# Substitutions in a minibinder against [ribosomal protein bS18]-alanine N-acetyltransferase

The target was bacterial [ribosomal protein bS18]-alanine N-acetyltransferase.

Target sequence: MCEPAAVTIRPMETSDLDDVLLIEQASFPTPWKREHFLQEIHSHLSFPSVAVSHGAVIGYVCVMSLFEEAQIMDIAVAPGQRGRGVGDMLVEQAIAIAREKGAEQLVLEVRESNLAAIGLYERFGFVRYFVRKGYYEGKEDALLMEKVLR

Starting binder sequence: GMRERARELYRQAPKMSFGEIRVAIHFIVVELYKQEHGHEPTKEEGKAFKREFLDVLAEVIEEEEAAQ

A model of the two together, with the target as the first chain:
């Protein structure tokens, strides 16, 4: 039995940001900047994590804890690393952080056209609860999803 | 107070994601709670005070939408 290359999840550090920014820029038309990620790393409300394989960052998730809610602020997997279950691991990490912080629900926002991400979230028990019309570039709707935590 | 902060947020919100709006609400709630009670809110105090702010925000939204 051949084990897949080990993927580990750990807290994001400032030394990860060159890799994180490359993934971010490849993943989103209006990418976060370095300063946004630095703020996540230094905020006591934020719990950014990276997925690492062979010493390289291949994905990340940024979670915030806001009283009774936790929120996925950003999540991405490197384009060449998709289909390896890394997205599942990052969503599991977000749920674990949310539970550890005592959140009653975990929420997120996603482009309605991102069917792969929506499918992933639905597999983890997220349900659709609101649509923000034309939010993305004035043309594409944002889908809001939540998972009630126990 | 709450109404003024809610109106400011309403006017900024079109440029913000829902995630950014939730973060802004969190800090507004913390700031206003501290001004009124003199200390940081606990999670449960923050949850309750956030409900109050959200009720005020809903009123502001209705007023602004009706004025259009």
């Amino acid at each position: 039995m051949c084990e897949p290359a080990a993927v580990t999840i750990r807290p994001m550090e400032t030394s990860d940001l060159d890799d994180v920014l490359l993934i971010e820029q490849a993943s989103f038309p209006t990418p976060w900047k370095r300063e946004h990620f630095l703020q996540e790393i230094h905020s006591h409300l934020s719990f950014p994590s990276v997925a690492v394989s062979h010493g390289a960052v291949i994905g990340y998730v940024c979670v915030m804890s806001l009283f009774e809610e936790a929120q996925i602020m950003d999540i991405a997997v490197a384009p060449g690393q998709r289909g390896r279950g890394v997205g599942d691991m990052l969503v599991e990490q977000a749920i674990a952080i949310a539970r550890e912080k005592g959140a009653e629900q975990l929420v997120l926002e996603v482009r309605e056209s991102n069917l792969a991400a929506i499918g992933l979230y639905e597999r983890f028990g997220f349900v659709r609860y609101f649509v923000r019309k034309g939010y993305y570039e004035g043309k594409e709707d944002a889908l809001l999803m939540e998972k009630v935590l126990r | 107070g709450m109404r003024e902060r809610a109106r400011e947020l309403y006017r900024q919100a079109p440029k913000m994601s829902f995630g950014e709006i939730r973060v802004a609400i969190h800090f507004i709630v913390v700031e206003l709670y501290k001004q009124e009670h003199g200390h940081e809110p606990t999670k449960e105090e923050g949850k309750a005070f956030k409900r109050e702010f959200l009720d005020v925000l809903a009123e502001v939204i209705e007023e602004e939408e009706a004025a259009q």

All structures and outcomes here were computed, so every verdict on binding is a prediction, with no experiment behind it.

## K47R

The outcome of K47R was a large loss of predicted binding. In the starting design, the first parent sequence, Lys47 of the binder's third helix lay against target Glu68 and formed a salt bridge with target Glu104. Arginine kept the charge, yet the variant could not be placed reliably on the target. Its broader, flat tip may have fitted less well, though the contacts did not establish a cause.

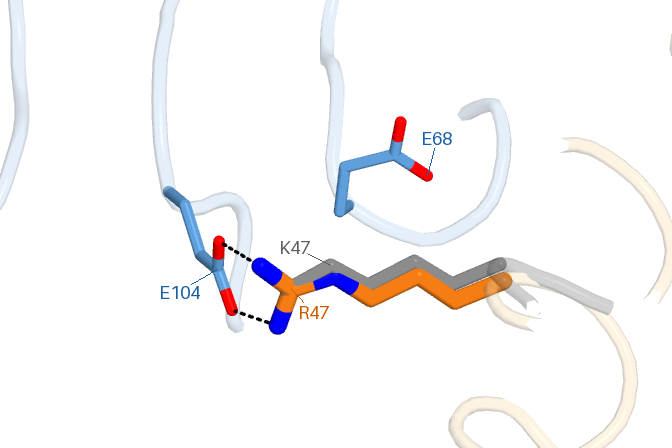
K47R beside target Glu68 and Glu104, with the old side chain in gray, the new one in orange and target residues in blue. In every panel, a dashed line is a polar contact in that particular model; only those that persist from model to model count as bonds in the text.

## M16F, F18I, H26W and K50R

Together, M16F, F18I, H26W and K50R gave much poorer predicted binding. In the parent, binder Met16 and Phe18 made backbone hydrogen bonds to target Arg132 and Glu109, respectively, and the Phe18 ring touched target Phe130, Arg132 and Leu144. Binder His26 rested on target Leu45, Leu66 and Phe67, while binder Lys50 paired with target Glu68. No dependable complex emerged, and no single substitution could be blamed.

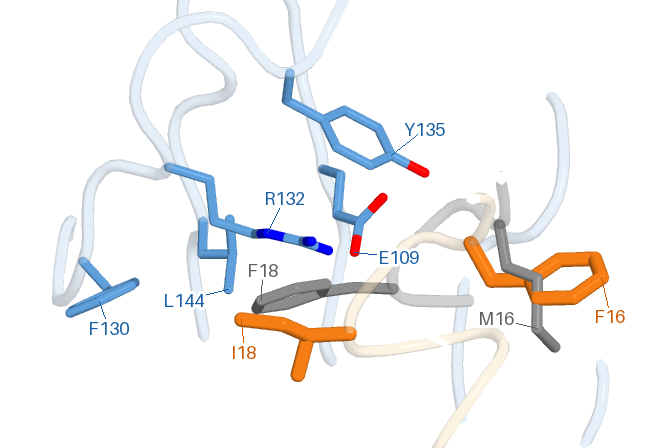
F18I and M16F with target Glu109, Phe130, Arg132, Tyr135 and Leu144.

## S17P, P41E, E44W and K50V

The binder with S17P, P41E, E44W and K50V was predicted to be far weaker than the parent sequence. Its position on the target was uncertain. Proline lacks an amide hydrogen and could have disturbed the loop where binder Ser17 bonded through its backbone to target Tyr135, while valine could not maintain the salt bridge to target Glu68. Binder Pro41 had touched target Phe67. Removing binder Glu44 from beside the like-charged target Glu104 did not rescue the combination.

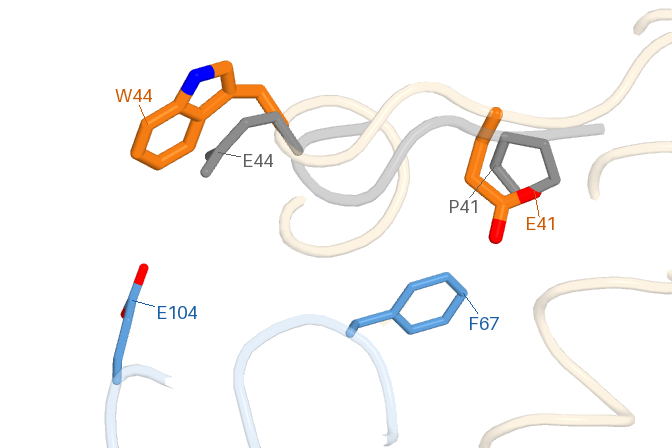
E44W and P41E near target Phe67 and Glu104, with the variant laid onto the parent's pose.

## S17Q

The S17Q variant was expected to bind more weakly than the parent sequence. Binder Gln17 still touched target Tyr135 but lost serine's backbone hydrogen bond to it. Next door, binder Phe18 switched its backbone bond from target Glu109 to Tyr135 and left target Phe130. The longer side chain appeared to have shifted the end of the loop.

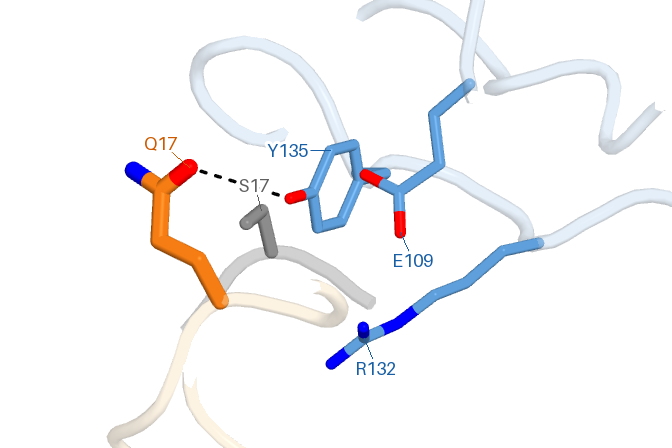
S17Q with target Glu109, Arg132 and Tyr135.

## F18M, E20R, R22N and F49K

In a word, the prediction for F18M, E20R, R22N and F49K was better. In the binder's second helix, Met18 kept the backbone bond to target Glu109 and the contact with Leu144, giving up target Phe130 and Arg132. Binder Arg22 had reached target Glu69, Val107 and Tyr129; the shorter Asn22 instead hydrogen-bonded to target Gln71.

Binder Arg20 only grazed target Met73, and binder position 49 had no lasting contact before or after. Binder Val23 gained target Leu66, while binder Ser17 stopped packing against target Tyr135. Slimmer side chains may have let the helix settle more comfortably, but the credit belonged to the set. This variant became the parent sequence.

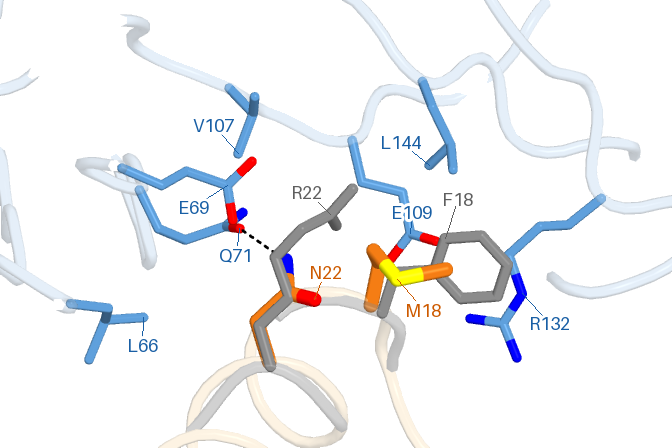
F18M and R22N with target Leu66, Glu69, Gln71, Val107, Glu109, Arg132 and Leu144.

## G19Y

Against the target, G19Y made for a much worse binder in the model. Gly19, in the binder's second helix, had lain just within reach of target Gln71 and Met73. With tyrosine there, no reliable binding mode was found, perhaps because a large, rigid ring could not fit where the helix approached the target's strands.

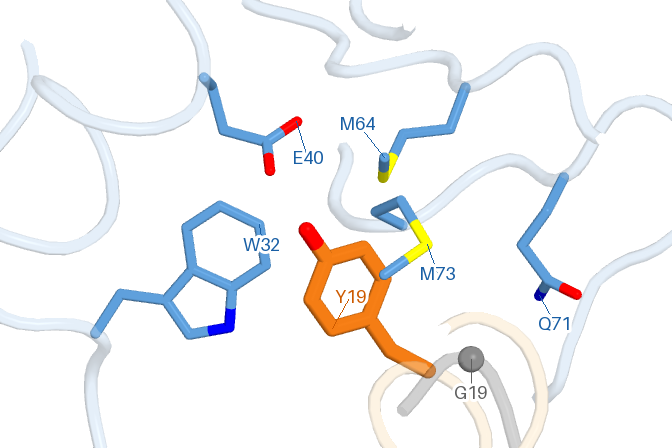
G19Y near target Trp32, Glu40, Met64, Gln71 and Met73, with the variant laid onto the parent's pose.

## H26Y

H26Y resulted in a gain in predicted binding. Like histidine, binder Tyr26 lay against target Leu45, Leu66 and Phe67, and its larger ring plausibly covered this hydrophobic patch better. The gain came despite the loss of a backbone bond from binder Met16 to target Tyr135 and looser contact between binder Pro41 and target Phe67. The substitution was carried into the parent sequence.

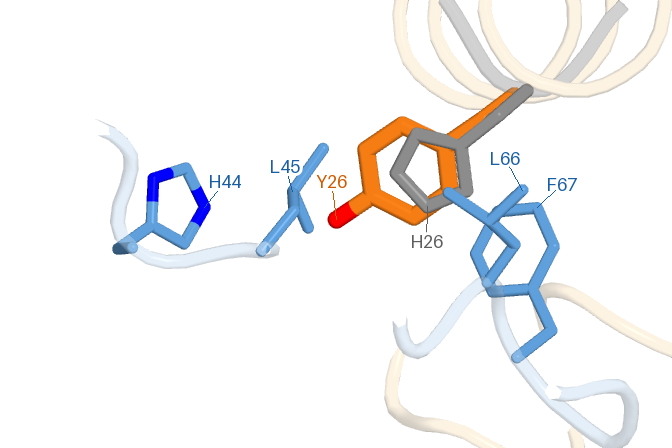
H26Y with target His44, Leu45, Leu66 and Phe67.

## Y26Q, V30I, E44K and K50S

The verdict on Y26Q, V30I, E44K and K50S was much poorer predicted binding. The complex could not be modelled with confidence. Glutamine removed the binder's ring from the hydrophobic patch, isoleucine added bulk against target Phe67, and serine could not replace the salt bridges that binder Lys50 now made with target Glu68 and Glu69. Any benefit from a positive charge near target Glu104 was hidden.

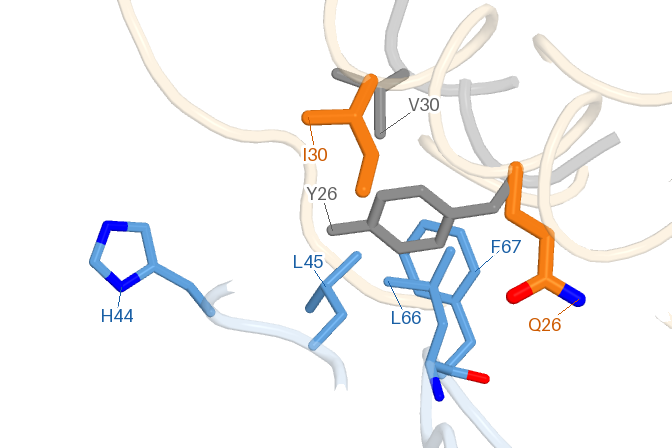
Y26Q and V30I with target His44, Leu45, Leu66 and Phe67.

## A13L, S17Y, N22Q and K47R

With A13L, S17Y, N22Q and K47R, the binder was predicted to fall far below the parent sequence. Binder Leu13 lost alanine's backbone bond to target Arg132, and binder Tyr17 left target Tyr135 to pack against and hydrogen-bond with target Trp32. Binder Gln22 merely brushed target Gln71, without asparagine's hydrogen bond. Binder Arg47 kept lysine's contacts with target Glu68 and Glu104, so arginine could form the salt bridge, and its earlier effect remained unexplained.

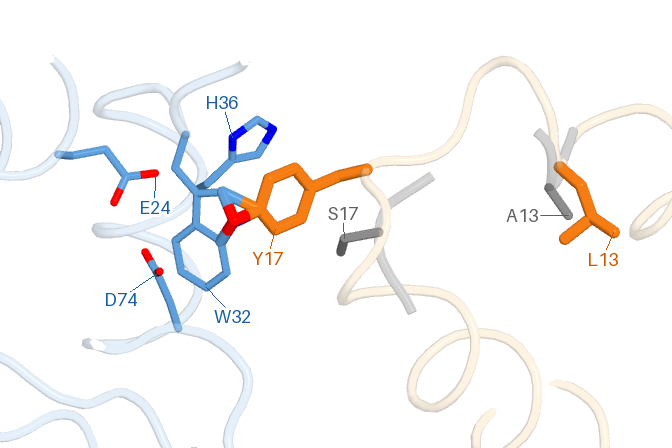
S17Y and A13L with target Glu24, Trp32, His36 and Asp74, the parent laid onto the variant's pose.

## N22Y

For the N22Y variant, the expected binding was far weaker than the parent's. Binder Tyr22 packed against target Gln71 and Val107 and hydrogen-bonded to target Tyr129, but gave up asparagine's bond to Gln71. Touching more of the target brought no advantage, which suggested that a compact polar group suited this site better than a ring.

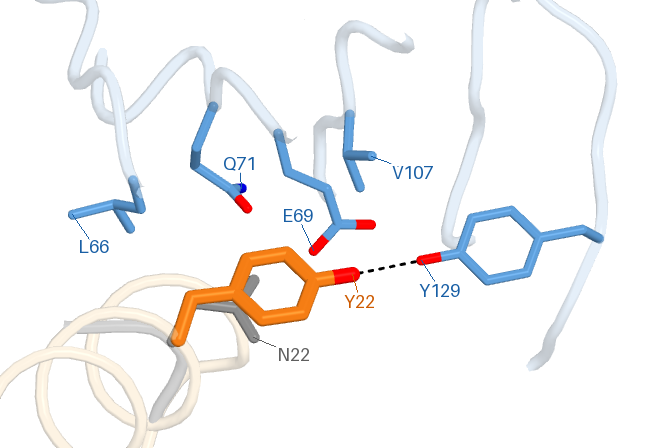
N22Y with target Leu66, Glu69, Gln71, Val107 and Tyr129.

## P41E

Put simply, P41E was predicted to be worse. In the loop before the binder's third helix, Glu41 made fuller contact with target Phe67 than proline had, so lost packing did not explain the result. The loop may have missed proline's rigidity, or the added charge may have been unwelcome near an acidic target loop.

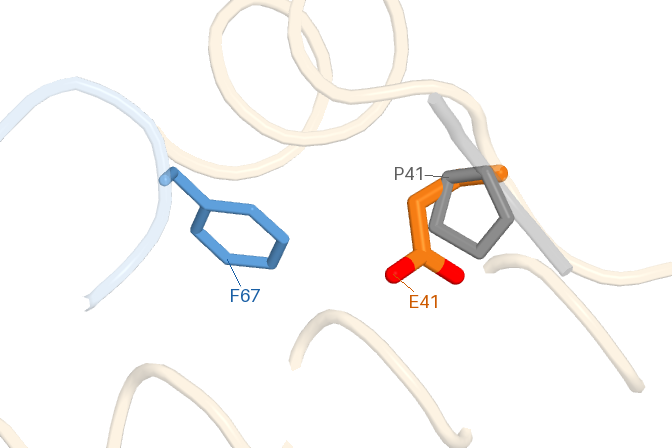
P41E beside target Phe67.

## M18F, N22R, Y26F and Q35E

M18F, N22R, Y26F and Q35E made for a worse binder in the prediction. Binder Phe18 and Arg22 recovered their starting contacts, including the salt bridge from Arg22 to target Glu69, but the bond from binder position 22 to target Gln71 was lost, as was binder Val23's contact with target Leu66. Binder Phe26 kept tyrosine's partners, and binder position 35 stayed clear of the target. The result fitted a preference for Met18 and Asn22 without isolating either.

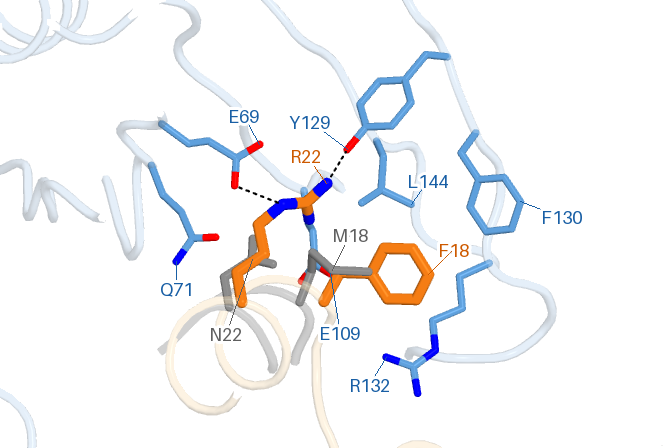
M18F and N22R with target Glu69, Gln71, Glu109, Tyr129, Phe130, Arg132 and Leu144.

## N22Y, Y26W, K47I and K50N

The outcome of N22Y, Y26W, K47I and K50N was a steep drop in predicted binding. No trustworthy pose remained. The variant enlarged the binder side chains facing target Gln71 and the hydrophobic patch, and removed the lysines serving target Glu68, Glu69 and Glu104. N22Y had been costly alone, so the effects of the others could not be read.

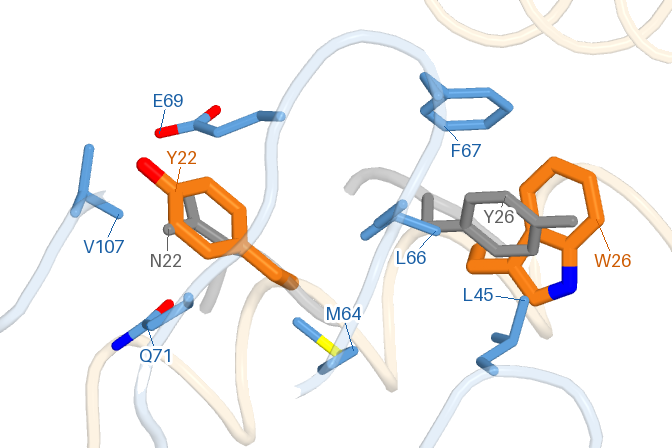
N22Y and Y26W with target Leu45, Met64, Leu66, Phe67, Glu69, Gln71 and Val107.

## A13V, V23L, K43Y and K50H

The net result of A13V, V23L, K43Y and K50H was far poorer predicted binding. Binder Val13 kept the backbone bond to target Arg132, whereas binder Leu23 held target Met64 but lost Leu66. Binder Tyr43 added hydrogen bonds to the backbone of target Phe67 and Gly102. Binder His50 replaced lysine's salt bridges with packing and a hydrogen bond to target Glu68, and binder Phe27 left target Leu45. The new contacts apparently did not repay the lost ones.

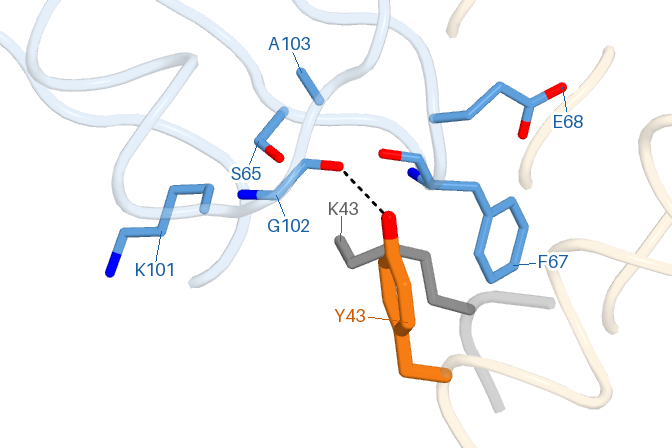
K43Y with target Ser65, Phe67, Glu68, Lys101, Gly102 and Ala103.

## K43H

The binder with K43H was modelled as weaker than the parent sequence. His43, in the binder's third helix, still lay against target Phe67, but binder Val30 lost its contact with that ring. Lysine's flexible chain may have shared Phe67 more easily with its neighbours, and its charge may have suited the acidic surroundings.

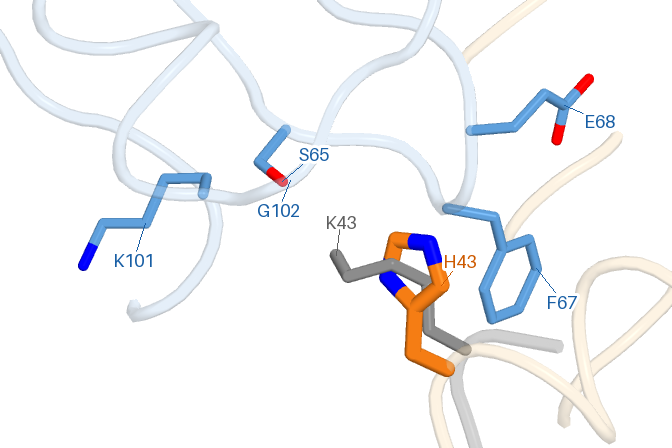
K43H with target Ser65, Phe67, Glu68, Lys101 and Gly102.

## K50E

The K50E variant was expected to bind far more weakly than the parent sequence. Binder Lys50 had bridged target Glu68 and Glu69, and with its charge reversed the model found no convincing complex. Attraction had presumably turned to repulsion.

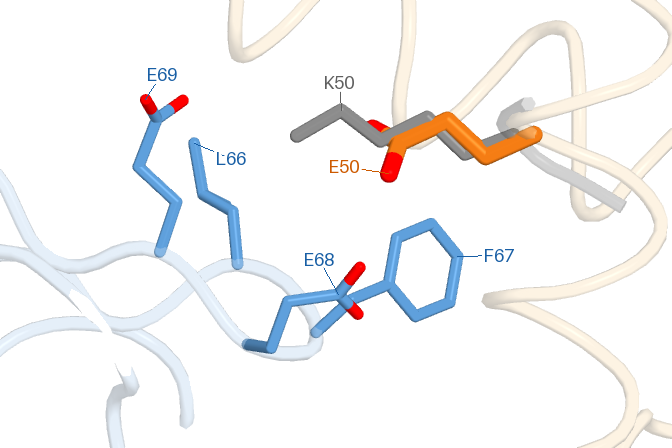
K50E with target Leu66, Phe67, Glu68 and Glu69.

## A13M, P14A, Y26F and E44I

In short, A13M, P14A, Y26F and E44I were predicted to be much worse. Binder Met13 kept the bond to target Arg132, binder Ala14 stayed at the fringe as proline had, and binder Phe26 retained the hydrophobic patch. Binder Ile44 removed the like charge near target Glu104, while binder Val23 lost target Leu66. These modest changes did not account for so large a decline.

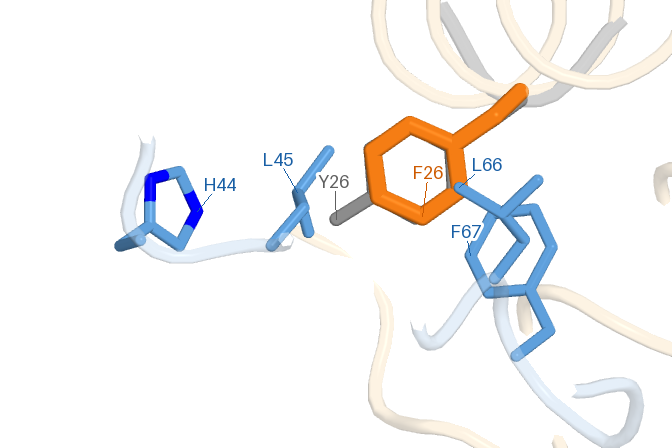
Y26F with target His44, Leu45, Leu66 and Phe67.

## S17M, M18G, G19M and F27Y

Against the target, S17M, M18G, G19M and F27Y made for a weaker predicted binder. Binder Met19 reached target Gln71, Met73, Val107, Leu108 and Glu109, so a flexible side chain could be housed there, at least beside Gly18. Binder Tyr27 kept target Leu45. However, binder Gly18 gave up target Glu109 and Leu144 and took over the bond to target Tyr135 from position 17, while binder Ala13 and Met16 lost their bonds to target Arg132. Disruption of this backbone network may have outweighed the new packing.

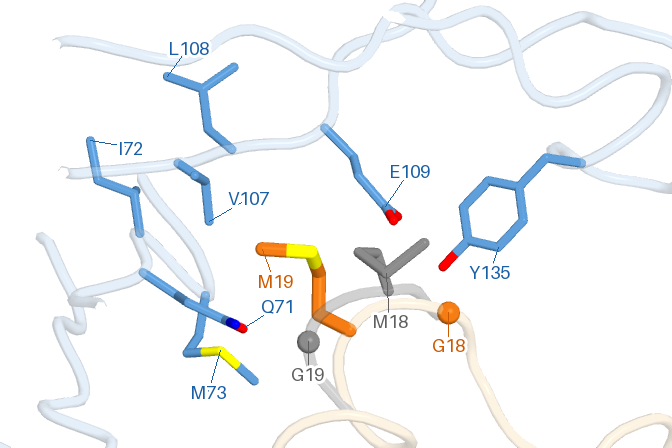
G19M and M18G with target Gln71, Ile72, Met73, Val107, Leu108, Glu109 and Tyr135.

## The final design and the target's preferences

The best design carried F18M, E20R, R22N, H26Y and F49K. It had a confidently modelled interface and was predicted to bind far better than the starting design.

Final binder sequence: GMRERARELYRQAPKMSMGRINVAIYFIVVELYKQEHGHEPTKEEGKAKKREFLDVLAEVIEEEEAAQ

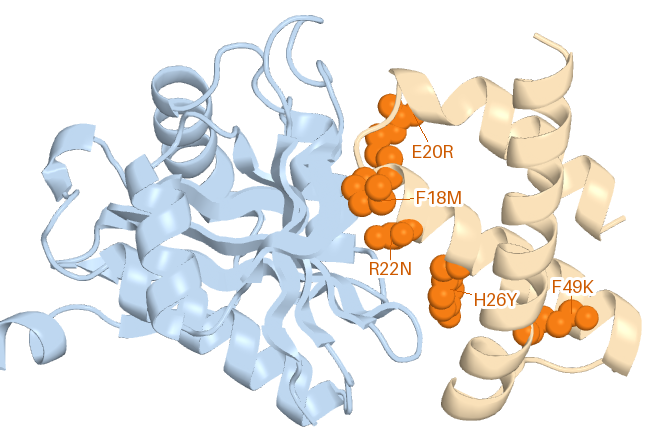
The final complex, with the target in pale blue, the binder in pale orange and the side chains that differ from the start as orange spheres.

The predictions favored a binder whose Ala13, Met16, Ser17 and Met18 offered backbone hydrogen bonds to target Arg132, Tyr135 and Glu109, followed by glycine at position 19 and a compact polar Asn22 facing target Gln71. Binder Val23, Tyr26, Phe27, Val29 and Val30 supplied hydrophobic cover for target Leu45, Met64, Leu66 and Phe67, with tyrosine preferred to histidine at position 26. Beyond these, the predictions favored keeping binder Pro41 and Lys43 by target Phe67, and Lys47 and Lys50 against target Glu68, Glu69 and Glu104.

They disfavored tyrosine at binder positions 19 and 22, glutamine at 17, glutamate at 41 and 50, histidine at 43 and, as tested alone in the starting design, arginine at 47. Additional contacts were by themselves a poor guide to predicted binding.